Side-chain recognition between a minibinder and ribosomal protein uS8c

The target is small ribosomal subunit protein uS8c from Chlorokybus atmophyticus.

Target sequence: MVNDTVADMITRIRNANLVRQTNVQVIASNTTNSIASILKDEGFVEKIQTIETDSGLSSLLITLKYQGKRRKPYITALKRISKPGLRVYANSREIPRVLGGIGIAIISTSKGIMTDRRARHEKVGGEILCYVW

Starting binder sequence: GLLEEIDALLEPMPDDMKEALKRKVKPRNRKKFIKKGRKLAKAVADDSTSDLEFIKRLQELEDVLDQ

All structures and binding outcomes here are computed predictions, not measurements.

The first step changes the binder's P to I at position 14 and A to L at position 20. P14, in a loop, rests against target Y74, while A20 in helix 2 grazes target I102. Against the starting design, the pair is predicted to be far worse. No reliable complex emerges. Losing proline's rigidity may unsettle the loop, or leucine may crowd its neighbors.

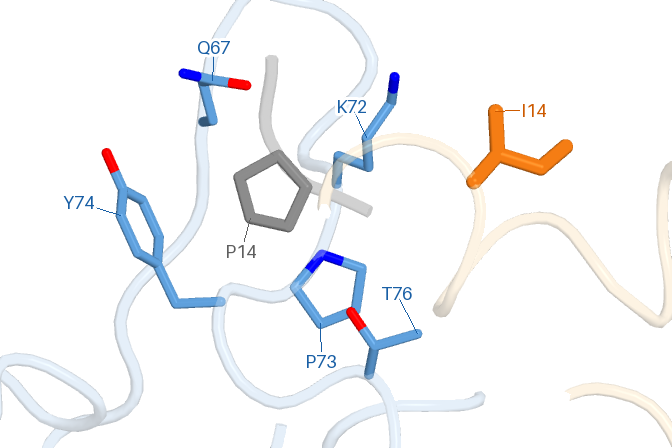
P to I at position 14, overlaid on the earlier pose near target Q67, K72, P73, Y74 and T76, with the old side chain gray, the new one orange and target residues blue. Dashes in these pictures mark polar contacts in a single prediction; the text follows the consensus of the predictions, so the two can differ.

Next come K to Q at position 24 and E to I at position 62. Binder K24 touches target G100 and I102; E62, in helix 4, hydrogen bonds to the backbone of target L99 and G100. Modeling suggests that the pair greatly loosens binding. The binder's placement becomes uncertain, perhaps partly because an isoleucine side chain cannot form hydrogen bonds.

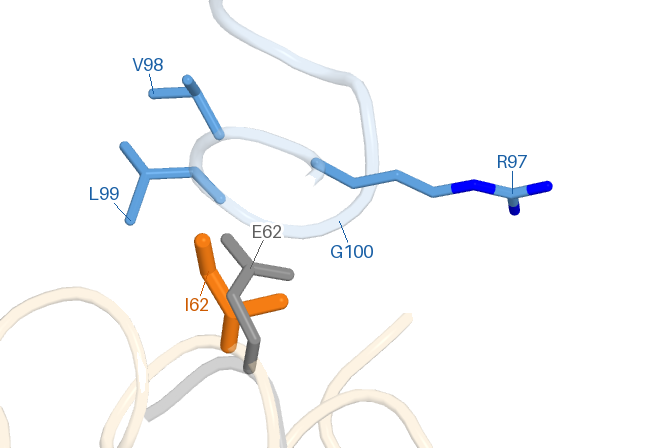
E to I at position 62, beside target R97, V98, L99 and G100.

E to Q at position 62 alters that backbone-binding glutamate alone. Predicted affinity is essentially unaltered. Glutamine keeps the hydrogen bonds to target L99 and G100, suggesting that they do not require a charge.

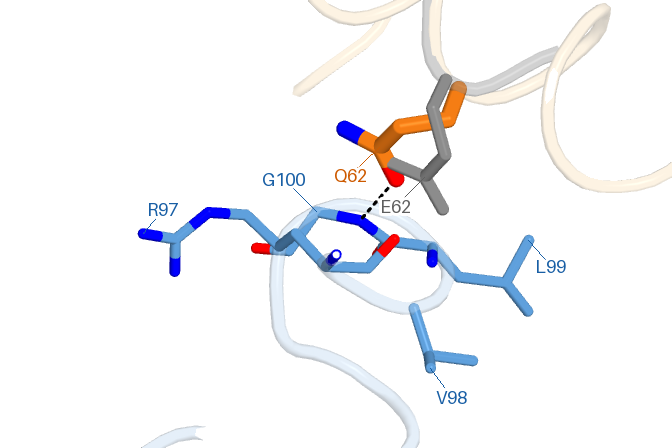
E to Q at position 62, beside target R97, V98, L99 and G100.

Another step combines M to E at position 13 with D to W at position 51. The binder's loop residue M13 touches target T76, and D51 in helix 4 forms salt bridges with target K79 and K83. The expected effect on affinity is severely detrimental. There is no dependable pose, though new charge at one site or bulk at the other could be responsible.

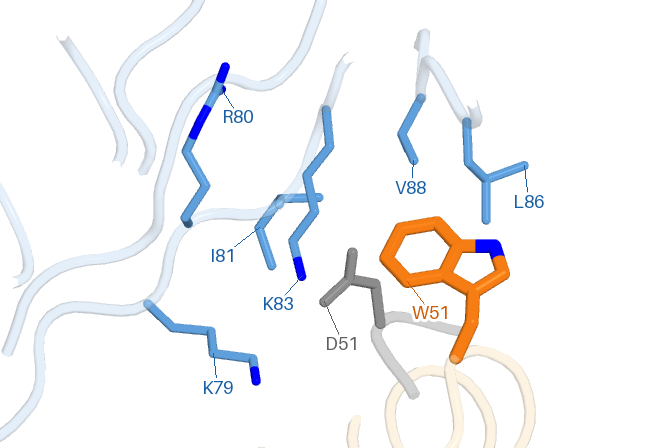
D to W at position 51, overlaid on the earlier pose near target K79, I81 and K83.

D to E at position 16 lengthens a helix 2 residue that brushes target Q67, while E to D at position 62 shortens the partner of target L99 and G100. The variant is predicted to be about equivalent to the best design so far. Binder E16 hydrogen bonds to target Q67 and Y74, and D62 keeps only the bond to target G100. Gain and loss may cancel.

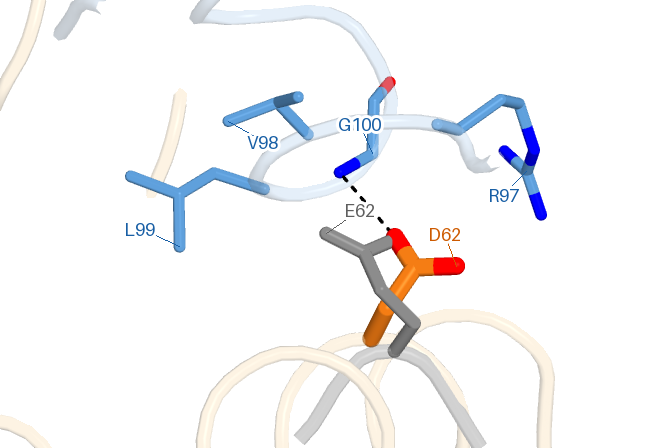
E to D at position 62, beside target R97, V98, L99 and G100.

D to N at position 51 and E to L at position 62 replace the acids facing target K79 and K83 and the target's L99 loop. Modeling indicates much looser binding. No trustworthy complex results. Leucine's inability to hydrogen bond with that loop is one plausible cause, but the mutations cannot be separated.

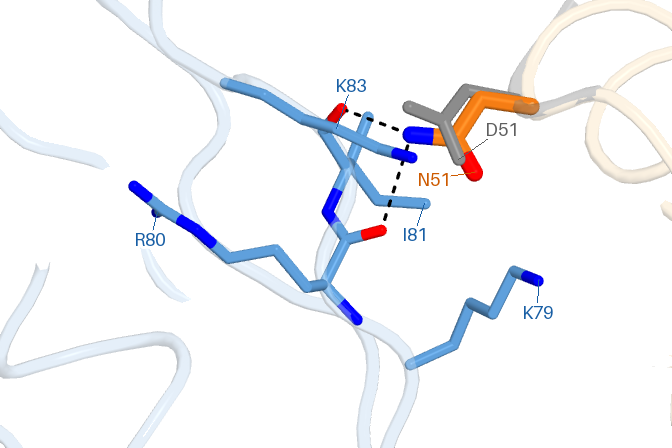
D to N at position 51, near target K79, R80, I81 and K83.

E to Y at position 11 accompanies E to T at position 62. Binder E11, in helix 1, forms salt bridges with target R70 and K72, while E62 meets the target's L99 loop. Predicted affinity is badly compromised. The pose is unresolved; tyrosine cannot form salt bridges, and threonine may be too short to reach the loop.

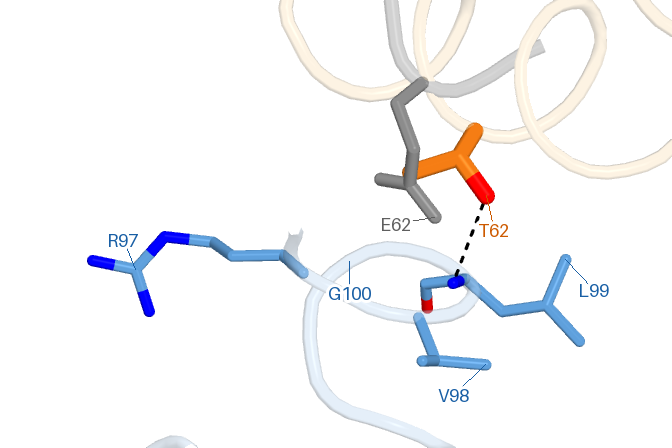
E to T at position 62, beside target R97, V98, L99 and G100.

F to Q at position 54 and L to I at position 58 alter helix 4 residues that both lie against target Y131 and W133. The expected effect is strongly detrimental. The binder finds no clear placement, plausibly because it covers these aromatic rings less well.

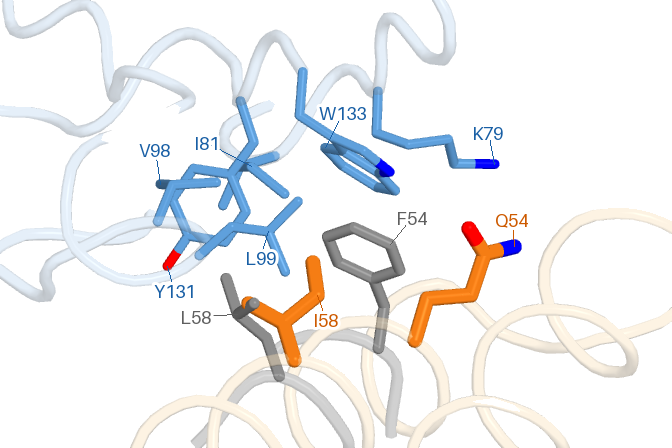
F to Q at position 54 and L to I at position 58, near target I81, V98, Y131 and W133.

F to R at position 54 changes only the phenylalanine, which contacts target K79, I81, Y131 and W133. Compared with the best design so far, it is predicted to be far worse. No credible pose remains. Arginine probably suits neither the hydrophobic patch nor the positive charge of target K79.

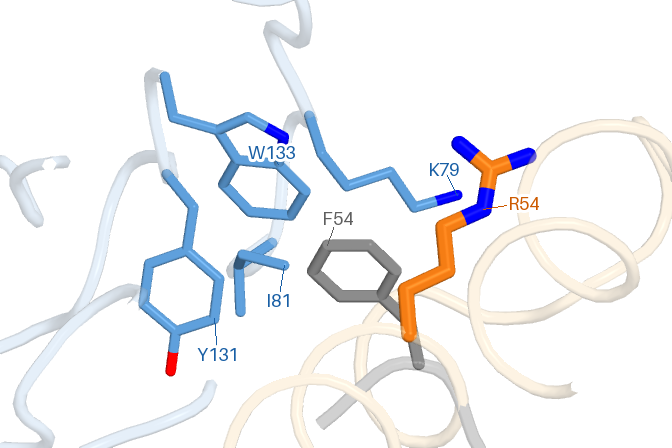
F to R at position 54, overlaid on the earlier pose near target K79, I81, Y131 and W133.

D to A at position 51 comes with L to E at position 65. Binder D51 pairs with target K79 and K83, and L65 leans on target L99. Modeling suggests greatly loosened binding. The complex is too uncertain to interpret, although a charge beside target L99 could be costly.

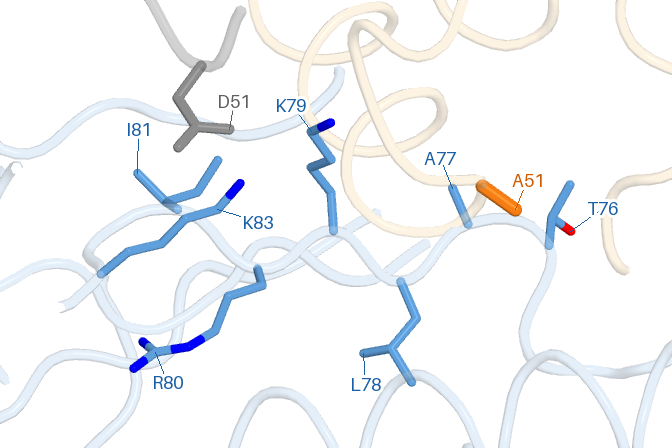
D to A at position 51, overlaid on the earlier pose near target K79, I81 and K83.

D to Y at position 15 replaces a helix 2 residue that touches target Q67 and forms a salt bridge with target K72. Predicted affinity is about unchanged, so the starting design remains the reference. The backbone hydrogen bond to target Q67 survives, and the salt bridge appears dispensable.

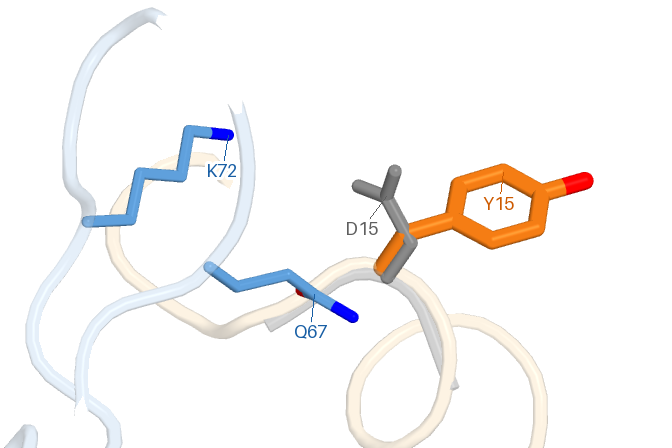
D to Y at position 15, beside target Q67 and K72.

The next step pairs L to Q at position 58 with E to Q at position 62. Binder L58 lies against target Y131 and W133, and E62 against the target's L99 loop. The expected effect is beneficial, and both mutations are carried forward. Binder Q58 retains the aromatic contacts, touches target V98 and hydrogen bonds to the backbone of target R97. Binder Q62 keeps its backbone partners and is neutral alone, so Q58 probably supplies the gain.

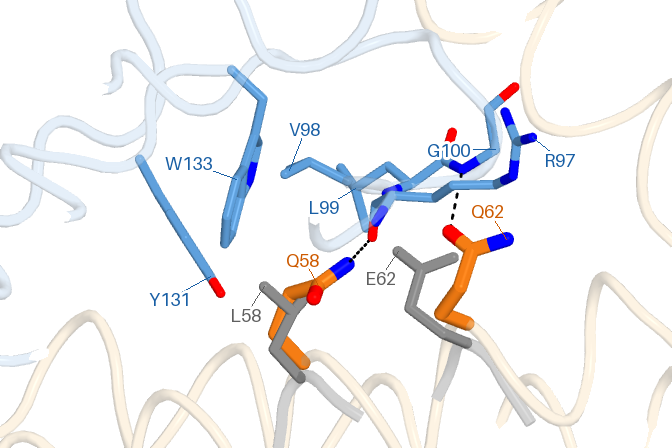
L to Q at position 58 and E to Q at position 62, near target R97 through G100, Y131 and W133.

M to W at position 13 then joins Q to E at position 62. Binder M13 now only skims the target, while Q62 bonds to target L99 and G100. Against the best design so far, the prediction is far worse. Binder E62 keeps those bonds and W13 reaches target T76, L99 and W133, but binder L21 loses contact with target L99 and I102. The large ring may displace useful packing.

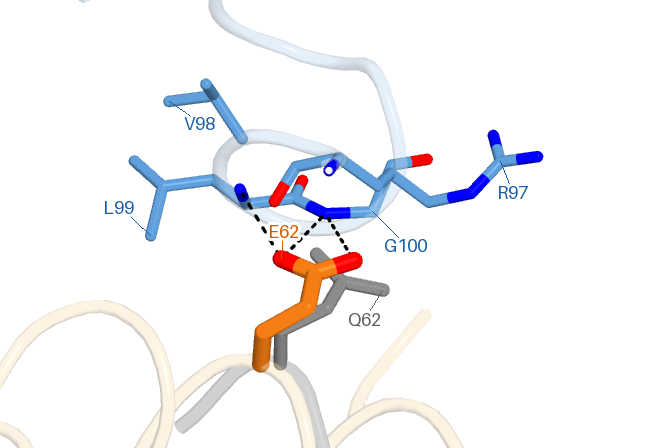
Q to E at position 62, beside target R97, V98, L99 and G100.

E to Q at position 11 and M to L at position 17 alter a salt bridge partner of target K72 and a helix 2 residue touching target I102 and W133. The modeled complex suggests looser binding. Binder Q11 keeps only its backbone hydrogen bond, and L17 touches only target I102. Either loss may contribute.

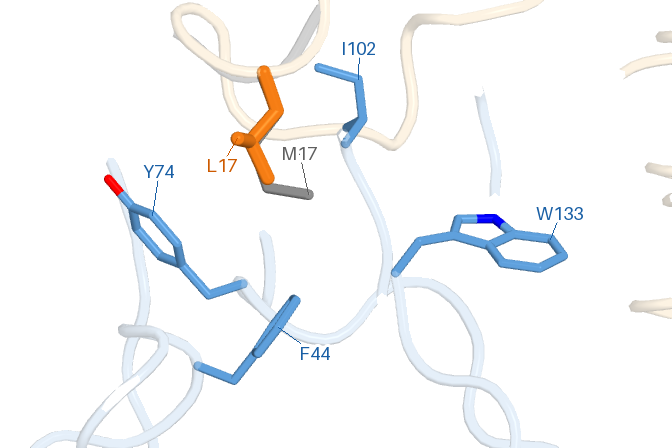
M to L at position 17, near target F44, Y74, I102 and W133.

D to E at position 47 lengthens a binder loop residue with no persistent target contact. Predicted affinity is effectively unaltered. Binder E47 gains a salt bridge with target R14, which may be worth little in competition with water.

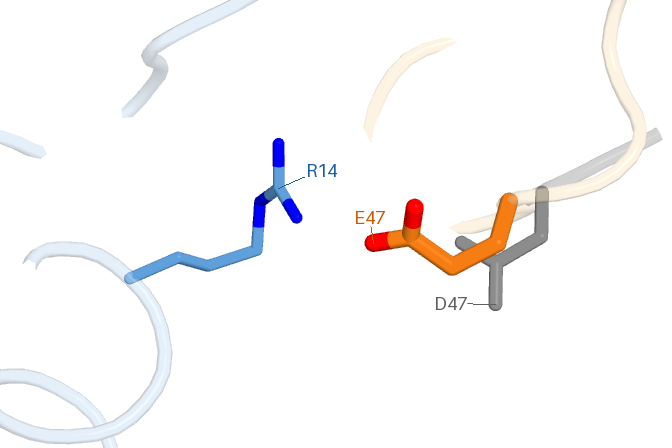
D to E at position 47, beside target R14.

M to W at position 17 and L to F at position 40, in helix 3, enlarge two residues touching target W133. The expected effect is highly detrimental. Binder F40 keeps that contact, while W17 meets target G43, F44, Y74 and I102. Binder V44 and Q58 lose target A77 and V98, respectively, suggesting that the bulk shifts the fit.

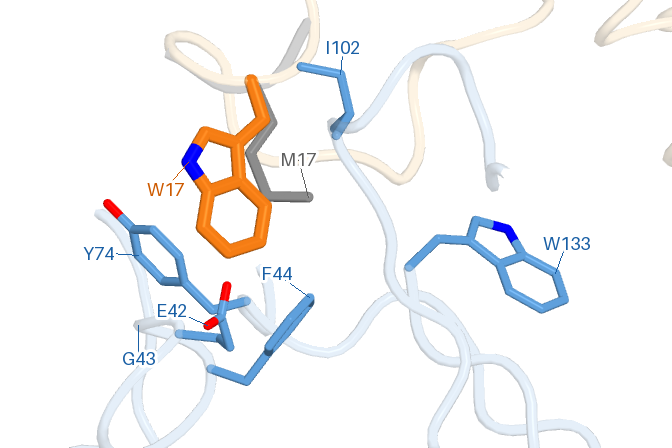
M to W at position 17, near target G43, F44, Y74, I102 and W133.

L to V at position 52 and L to V at position 61 shorten two helix 4 residues. Binder L52 has no lasting target contact, and L61 grazes target L99. The pair is predicted to be better than the best design so far and is carried forward. Binder V61 settles against target L99, while V52 stays off the interface. A snugger fit may explain the gain, but neither mutation is tested alone.

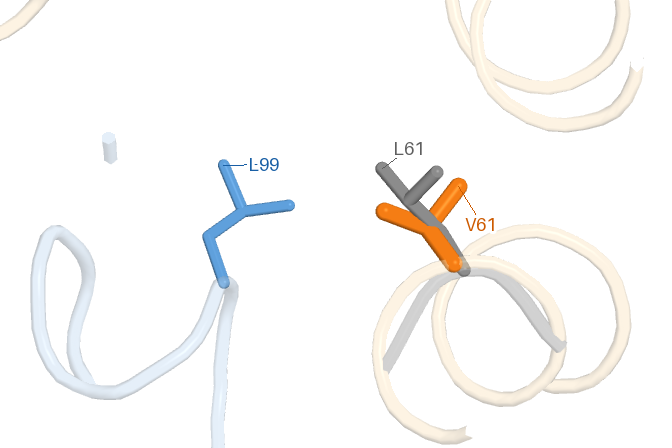
L to V at position 61, beside target L99.

M to K at position 17 comes with D to E at position 47. Binder M17 touches target I102 and W133, and D47 now forms a salt bridge with target R14. The modeled complex suggests little change in binding, and neither mutation is kept. Binder E47 only brushes target R14. Binder K17 retains target I102 and hydrogen bonds to the backbone of target Y74, perhaps offsetting the lost contacts.

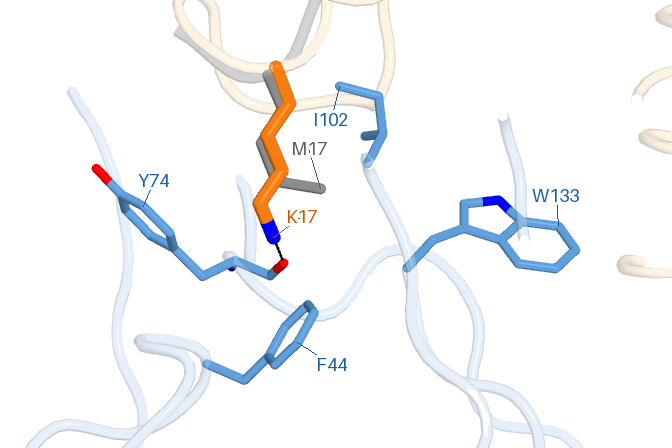
M to K at position 17, near target F44, Y74, I102 and W133.

D to S at position 51 replaces an acid that touches target I81 and pairs with target K83. Predicted affinity is improved, and the mutation is kept. Serine gives up the salt bridge but stays against target I81 and hydrogen bonds to its backbone. A small hydroxyl probably fits here at a lower cost in shed water than a carboxylate.

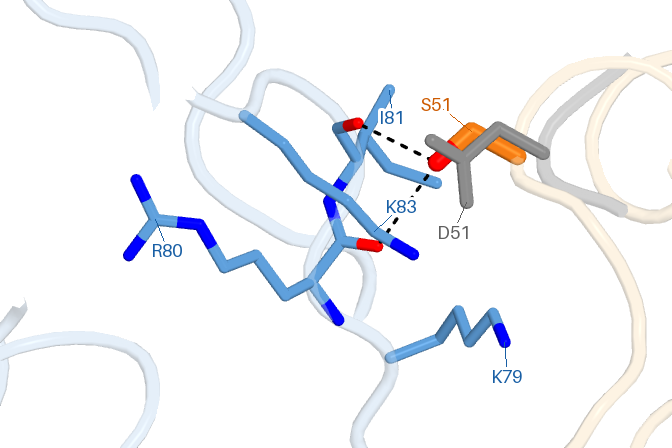
D to S at position 51, near target K79, R80, I81 and K83.

The best design overall carries S51, V52, Q58, V61 and Q62. It is predicted to be far better than the start, with a confidently modeled interface.

Final binder sequence: GLLEEIDALLEPMPDDMKEALKRKVKPRNRKKFIKKGRKLAKAVADDSTSSVEFIKRQQEVQDVLDQ

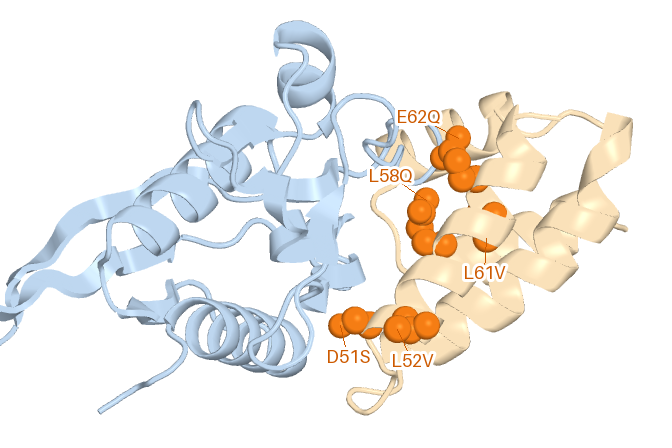
The final complex, with the target pale blue, the binder pale orange and side chains that differ from the start as orange spheres.

The predictions favor a hydrophobic center bordered by hydrogen bonds to the target's backbone. Binder F54 covers target Y131 and W133, with binder L40 and V44 also against that tryptophan, while the binder's aliphatic L21, V61 and L65 surround target L99. Along helix 4, neutral polar side chains suit the available backbone: serine at position 51 for target I81, glutamine at 58 for target R97, and glutamine at 62 for target L99 and G100, although acids can also serve at 62.

Salt bridges from binder positions 15, 47 and 51 appear optional. The clearest thing to avoid is arginine in place of binder F54. Tryptophan at 13, 17 or 51, nonpolar residues or threonine at 62, an acid at 65 and loss of proline at 14 are also disfavored, with less certainty because each occurs only alongside another mutation.